# Fitting an antibody to an acidic patch on an aldolase

How can an antibody grip a surface crowded with carboxylates? On this aldolase from Alphaproteobacteria, an acidic loop lies beside helices that expose a few hydrophobic side chains. Covering a charged group strips away its water, so a binder must offer hydrogen bonds or opposite charge in return.

Target sequence: MVIHKKSTAHETSHALKHESEFKVEARRNKLVGLWAAEKMNLTGDAAAVYAREVVSADMEEAGIDDVVRKVMADFAGKGVAITENQLRDKLNEQLPVARRQIIDESEKAS

Starting antibody Fv: VH: QVQLVQSGAEVKKPGASVKVSCKASGYGFEMVLIHWVRQAPGQGLEWMGYINPDIDYAKYHQNFKDRVTMTRDTSISTAYMELSRLRSDDTAVYYCARRSGKNRRAGPFDYWGQGTTVTVSS VL: DIVMSQSPSSLSASVGDRVTITCKSSQSLFRSSKNKNLLAWYQQKPGKSPKLLIYWASTRASGVPDRFSGSGSGTDFTLTISSLQPEDFATYYCQQYYSDRTFGQGTKLEIK

Modelled complex:
Amino acid sequence: MVIHKKSTAHETSHALKHESEFKVEARRNKLVGLWAAEKMNLTGDAAAVYAREVVSADMEEAGIDDVVRKVMADFAGKGVAITENQLRDKLNEQLPVARRQIIDESEKAS
Amino acid sequence: QVQLVQSGAEVKKPGASVKVSCKASGYGFEMVLIHWVRQAPGQGLEWMGYINPDIDYAKYHQNFKDRVTMTRDTSISTAYMELSRLRSDDTAVYYCARRSGKNRRAGPFDYWGQGTTVTVSS
Amino acid sequence: DIVMSQSPSSLSASVGDRVTITCKSSQSLFRSSKNKNLLAWYQQKPGKSPKLLIYWASTRASGVPDRFSGSGSGTDFTLTISSLQPEDFATYYCQQYYSDRTFGQGTKLEIK
């Protein structure tokens, strides 16, 4: 990543950190969306569409609660027996996986 | 400063299409959803949907989903709303808007474009 | 859709008056995980974009004078202007952001 030298180091550092966390959270939600699609027997293009819905869901400022509400409602509509605690565990498990993927992709692009 | 600047006024005939642009600046364009809202003359505000600029995903209000397409071009930080098969009752001011803050989380609209007047007349 | 009903549709008042505008939703706007009501108020002057006044039902947005206040919970909400000023001539909208977005029909406030 190339940063313009005229920015203050502090402002540039905060911007880079914020952008990185945004991409990590989006990747986590994509991974969980694909997993949830599998539990709902969605395949191929339907699974990809669902994952994009999960990434794009309206969410409040912090936490995973909006993702949990969306996915749990969709599970209920499909009769999937995954519990809220299991879903929260999956989201937490996928955060470091998503972070590693974003870091790896950033290093390849440099 | 966060700023949303929209394209200029349009005059269209019934049956045509219109494409309104919304150029964003002052934040990471891909990080925040862009919503579209319209207002017919003398009427209230009507939410039309949103585009997620990070990925090419849009959600449309049921009243518009057969006629509206929301897209974006991340290279110029610009969102687009295209409304097809225009009718006289599509005459309105069209706004783009986003929530406060630097992420795409839901919230009220603190930043609005200046509006684009679209007039549909025979 | 969550239906938002405002009243009155218009009113006239004098500088210095206290005015109230009400907004009712067809379902609760309370988000228990946030302990907040997801309700906003906007001011719109002729020819201008809407301006956010209040969010979370009762929190003033930055730069909004303290004569504007919001109250209510669940389905019933109120915007109050405690001492009306000449620059408060505008139309006011409530908006839910609990599920997608829906605006009330608006309340036009005219200054005598």

Antibody residues are marked VH or VL and numbered sequentially along each chain. Every structure and outcome here is a model's prediction, not a laboratory measurement. Each candidate is made from, and compared with, the best design so far, called the parent sequence.

## VH E30D, R99K and R105Q with VL R31K

Problem: VH E30, VH R105 and VL R31 form salt bridges with target K23, E25 and E60, respectively, while VH R99 has no steady partner. What follows from VH E30D, R99K and R105Q plus VL R31K?

Solution: The candidate is less likely to bind, by the model, and has no reliable pose. Only VH R105Q removes a charge, making it a plausible but unproven cause.

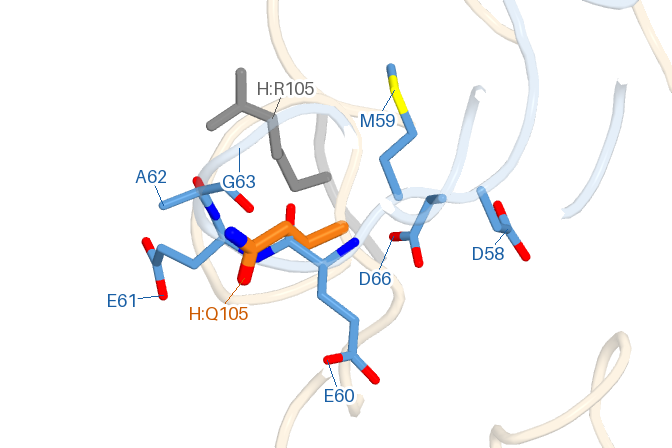
VH R105Q laid onto the parent's pose near target D58 to G63, with the old side chain gray, the new one orange and target residues blue. Here and below, any dashes link polar atoms that lie close in one sampled model; the text follows the consensus of the predictions, so the two can differ.

## VH D54V and R99K

Problem: VH D54 in CDR-H2 rests against target F22, and VH R99 makes no lasting contact. How does the starting sequence respond to D54V and R99K?

Solution: The model rates binding less likely and cannot place the antibody with confidence. Valine might seem a natural neighbour for phenylalanine, but its effect cannot be separated from the lysine's. The contacts leave this unexplained.

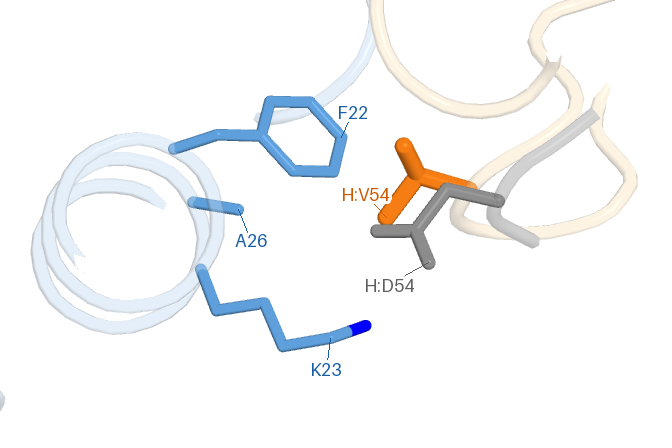
VH D54V overlaid on the parent's pose beside target F22, K23 and A26.

## VH Y50N and Y57N with VL R31W and R101H

Problem: VH Y50 hydrogen-bonds to the backbone of target S56, and VH Y57 lies across target R52, E53 and S56. VL R31 and R101 pair with target E60 and D58. What if both tyrosines become asparagine, alongside VL R31W and R101H?

Solution: Binding becomes less likely in the model, with no dependable pose. Losing aromatic surface and positive charge together probably loosens the hold on helix and loop alike.

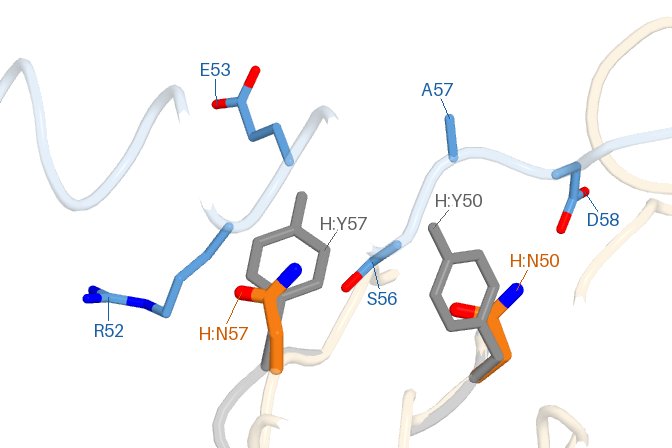
VH Y57N and Y50N laid onto the parent's pose near target R52, E53 and S56.

## VH A106I and G107P

Problem: In CDR-H3, VH A106 touches target D58 and M59 and shares a backbone hydrogen bond with the latter. VH G107 has no consistent contact. What do A106I and G107P do?

Solution: By the model, this candidate is far more likely to bind, and it becomes the parent sequence. VH I106 only grazes target E60, but VH P107 sits against target E60 and E61, and VH R99 now reaches target E60. Proline may stiffen CDR-H3 into a shape that suits the acidic loop, although neither edit is tested alone.

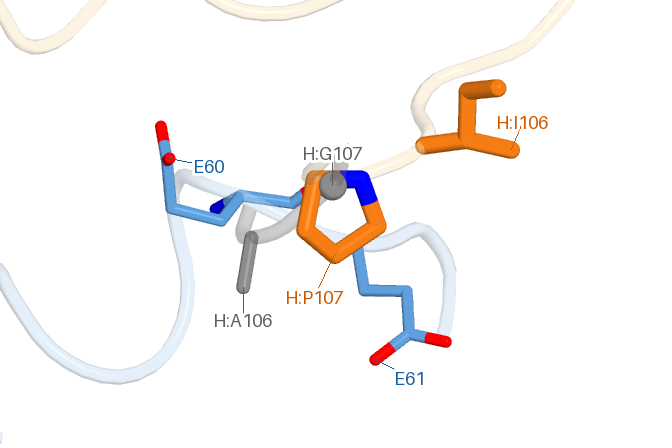
VH A106I and G107P beside target E60 and E61, with the old binder laid onto the new pose.

## VH N52R and Y57R

Problem: VH N52 hydrogen-bonds to target S56 and touches target M59, while VH Y57 covers target R52, E53 and S56. How does arginine fare at both positions?

Solution: The model finds binding far less likely and settles on no clear pose. Despite the site's overall acidity, this helix carries target R52, which may repel the arginines. Their length could also crowd the interface.

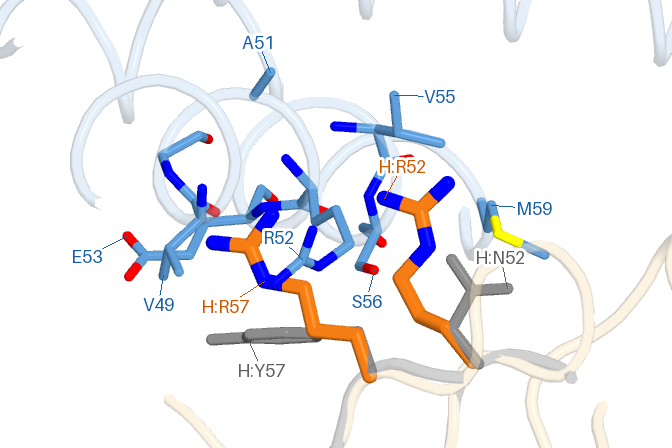
VH Y57R and N52R overlaid on the parent's pose near target R52, E53, S56 and M59.

## VH L33I, Y57F, I106L and P107S

Problem: VH L33 contacts target M59 and E60, and VH Y57 lies along the helix. VH I106 brushes target E60, while VH P107 meets target E60 and E61. What comes of L33I, Y57F, I106L and P107S?

Solution: This combination is far less likely to bind, according to the model. VH F57 keeps the tyrosine's contacts and VH L106 rests on target E60. However, VH I33 merely skims target S56, VH S107 has no steady partner, and VH R99 stops packing against target E60. The losses point toward VH positions 33 and 107, where altered branching and added flexibility may spoil the fit.

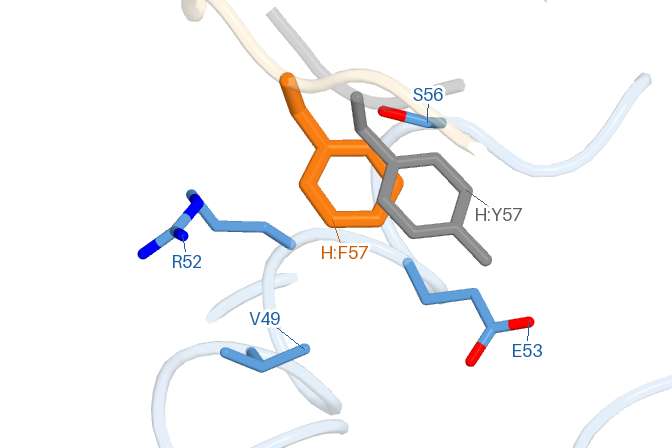
VH Y57F with target V49, R52, E53 and S56.

## VH R99D with VL S33H

Problem: VH R99 hydrogen-bonds to the backbone of target M59 and lies against target E60. VL S33 lightly touches target D65. What is the effect of VH R99D with VL S33H?

Solution: Predicted binding is far less likely, and no convincing pose emerges. Aspartate cannot donate arginine's hydrogen bond and would bring negative charge near target E60. That seems the likelier cause, though the histidine may contribute.

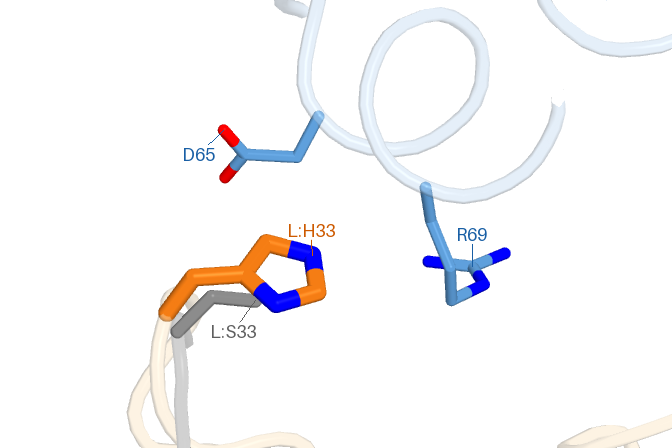
VL S33H laid onto the parent's pose near target D65 and R69.

## VH Y57H with VL R101G

Problem: VH Y57 spans target R52, E53 and S56, and VL R101 in CDR-L3 now forms a salt bridge with target E60. How do VH Y57H and VL R101G compare?

Solution: They leave the antibody far less likely to bind, by the model, and its placement uncertain. Glycine removes a countercharge for target E60, while histidine offers the helix a smaller ring. Either loss could matter.

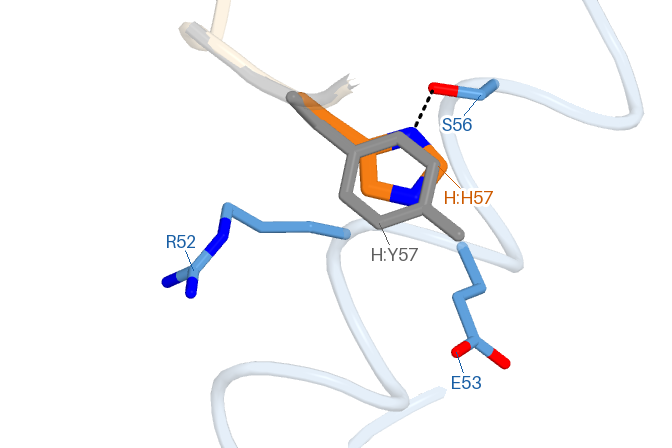
VH Y57H beside target R52, E53 and S56.

## VH I55V

Problem: VH I55 in CDR-H2 nestles against target R52 and V55. What happens when I55V trims it by one carbon?

Solution: The model judges the candidate more likely to bind, so the edit is carried forward. VH V55 touches the same residues, and the contacts alone do not explain the gain. The smaller branched side chain may sit more comfortably against the helix.

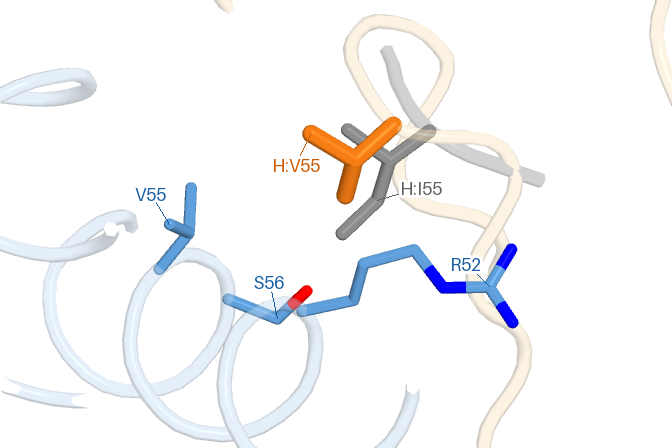
VH I55V with target R52, V55 and S56.

## VL R31K and R101W

Problem: VL R31 now pairs with target E61 while lying against the like-charged target R69. VL R101 pairs with target E60. Where do R31K and R101W lead?

Solution: Binding is less likely, by the model. VL K31 switches to target D66 but stays near target R69. VL W101 leans on target E60, whose backbone gains a hydrogen bond from VH R99. These contacts apparently fail to repay the lost salt bridges, perhaps because tryptophan covers a carboxylate without balancing its charge.

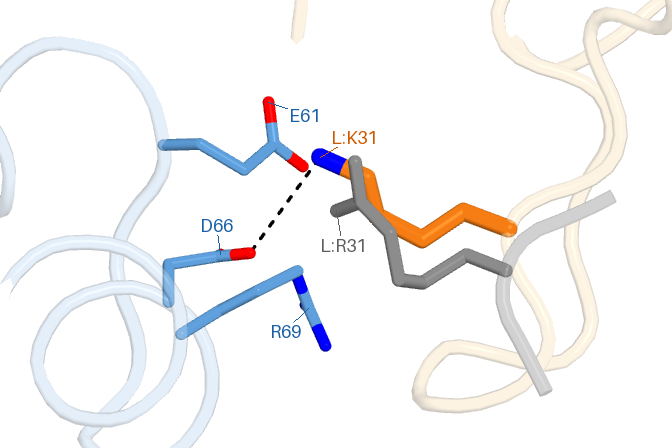
VL R31K among target E61, D66 and R69.

## VH N52A

Problem: VH N52 hydrogen-bonds to target S56 and fits against target S56 and M59. What does N52A do?

Solution: Alanine makes binding far less likely in the model, leaving no trustworthy pose. Because this edit stands alone, the loss belongs to this position. The small amide probably supplies both a hydrogen bond and a close fit that a methyl group cannot match.

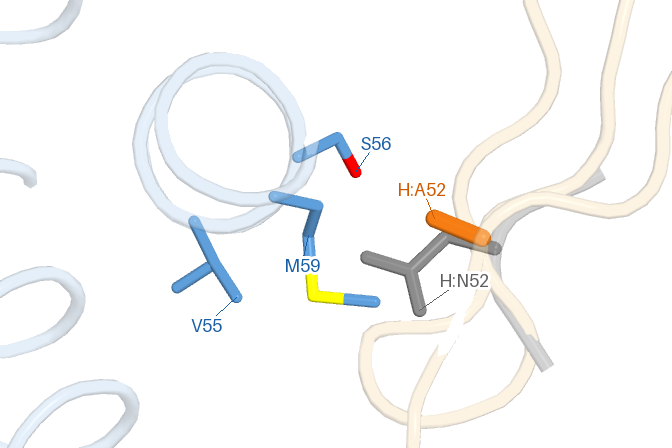
VH N52A overlaid on the parent's pose beside target V55, S56 and M59.

## VH D54W and R104T

Problem: VH D54 touches target F22, while VH R104 has no stable contact in this parent sequence. What results from D54W and R104T?

Solution: The candidate is about as likely to bind as before, by the model, and the parent sequence stays. VH W54 contacts target F22 and K23, and VH T104 remains unengaged. These positions seem tolerant, with the extra aromatic surface bringing no evident benefit.

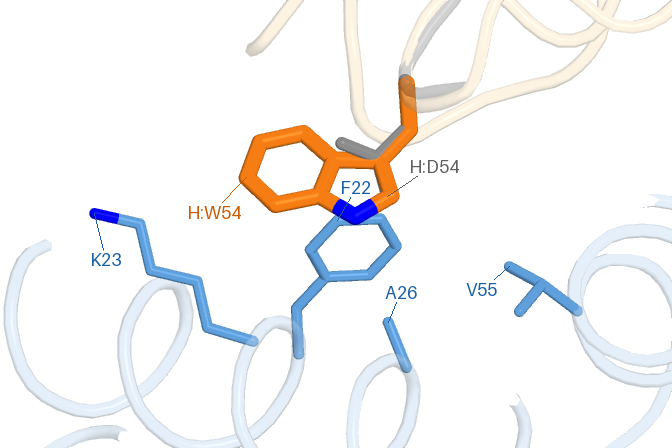
VH D54W near target F22, K23, A26 and V55.

## VH H35I and V55L

Problem: VH H35 in CDR-H1 hydrogen-bonds to target E60, and VH V55 meets target R52 and V55. How do H35I and V55L fare?

Solution: The model considers binding far less likely and finds no secure placement. Isoleucine would deprive target E60 of a polar partner, and leucine may be too bulky where valine outperforms isoleucine. Their shares in the loss are unknown.

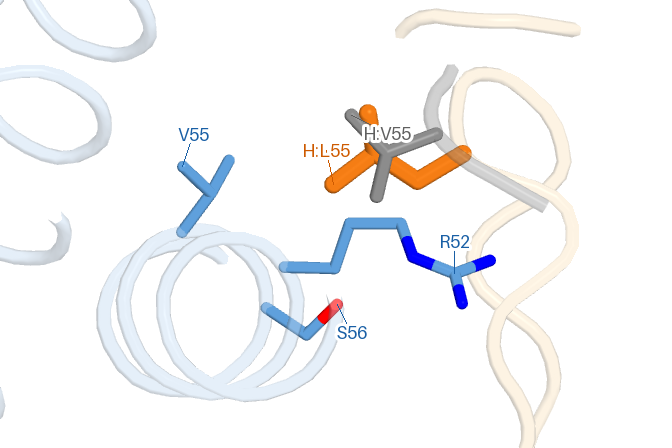
VH V55L beside target R52, V55 and S56.

## VH E30Q, L33Y, V55T and P107I

Problem: VH E30 grazes target F22 and M59, and VH L33 rests on target M59 and E60. VH V55 contacts target R52 and V55, while VH P107 now only brushes target E60 and E61. What follows from E30Q, L33Y, V55T and P107I?

Solution: This candidate is far less likely to bind, by the model, and lacks a well-defined pose. Tyrosine may crowd target M59, threonine adds polarity to a packing position, and replacing proline may loosen CDR-H3. No single cause is isolated.

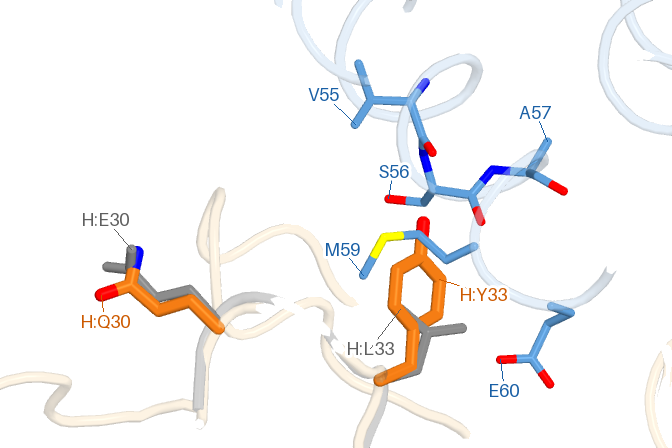
VH L33Y and E30Q laid onto the parent's pose near target S56, M59 and E60.

## VH G28N and E30G with VL S33N and L38Y

Problem: VH G28 has no regular partner, and VH E30 skims target F22 and M59. In CDR-L1, VL S33 just reaches target D65 and R69, and VL L38 grazes target E61. What do VH G28N and E30G do together with VL S33N and L38Y?

Solution: Binding is more likely, by the model, and all these edits enter the parent sequence. VL Y38 lies against target E61 and hydrogen-bonds to it, while VL K34 gains a salt bridge with target D65. The other edited residues make only glancing contacts. Tyrosine's reach and hydroxyl offer a plausible explanation, but the gain belongs to the set.

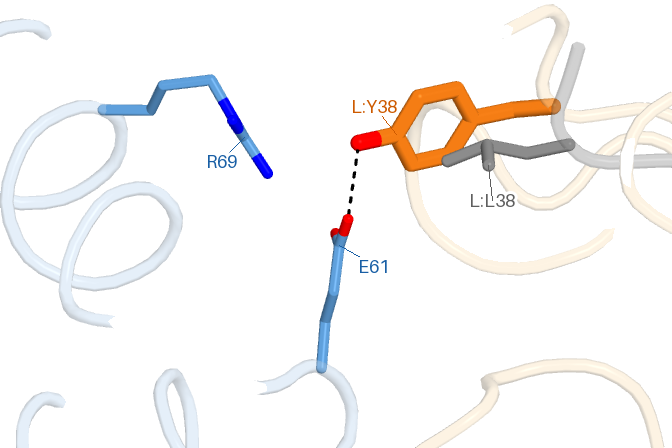
VL L38Y with target E61 and R69.

## VH N52A in the updated parent sequence

Problem: VH N52 still hydrogen-bonds to target S56 and touches target M59. With CDR-H1 and CDR-L1 changed, what does N52A do here?

Solution: Again the model rates binding far less likely, with no reliable pose. The added VL contacts apparently cannot substitute for this asparagine's hold on the helix.

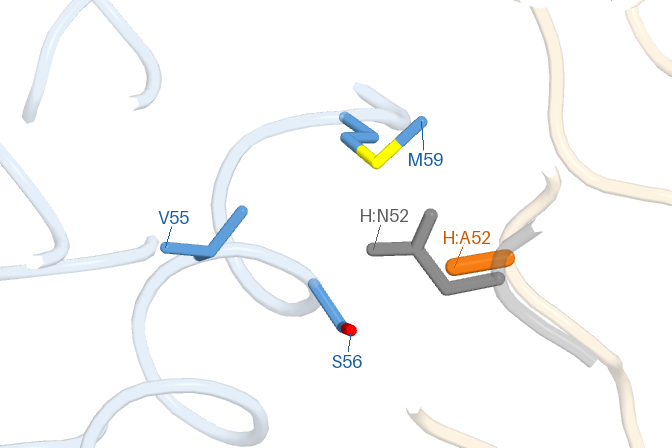
VH N52A laid onto the updated parent's pose near target V55, S56 and M59.

## What this target wants from a binder

The best design carries VH G28N, E30G, I55V, A106I and G107P with VL S33N and L38Y. Its interface is confidently predicted, and by the model it is far more likely to bind than the start.

Final sequence: VH: QVQLVQSGAEVKKPGASVKVSCKASGYNFGMVLIHWVRQAPGQGLEWMGYINPDVDYAKYHQNFKDRVTMTRDTSISTAYMELSRLRSDDTAVYYCARRSGKNRRIPPFDYWGQGTTVTVSS VL: DIVMSQSPSSLSASVGDRVTITCKSSQSLFRSNKNKNYLAWYQQKPGKSPKLLIYWASTRASGVPDRFSGSGSGTDFTLTISSLQPEDFATYYCQQYYSDRTFGQGTKLEIK

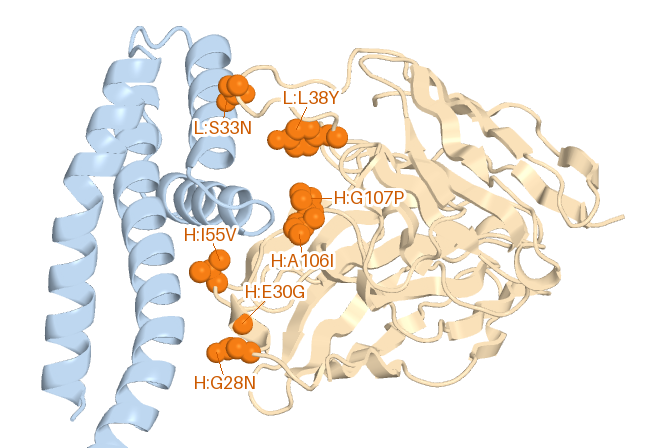
The final complex, with the target pale blue, the binder pale orange and side chains that differ from the start as orange spheres.

Around the acidic loop, the predictions favor positive charges and hydrogen-bond donors. Target E60 is met by VH H35, VH R99 and VL R101, and target E61 by VL K34 and VL Y38. VH R105 pairs with target E25 and D58. VH L33 and P107 add close packing, with the proline possibly holding CDR-H3 in shape.

Along the helix, they favor a small amide at VH 52, the most clearly established preference, and compact valine at VH 55. The aromatic rings of VH Y50 and Y57 cover target S56, while VH 54, beside target F22, appears more accommodating.

The predictions disfavor alanine at VH 52. With less certainty, because the edits come in groups, they also argue against removing the partners of target E60, placing an acid beside it, bringing arginines toward target R52, or replacing VH L33 and P107.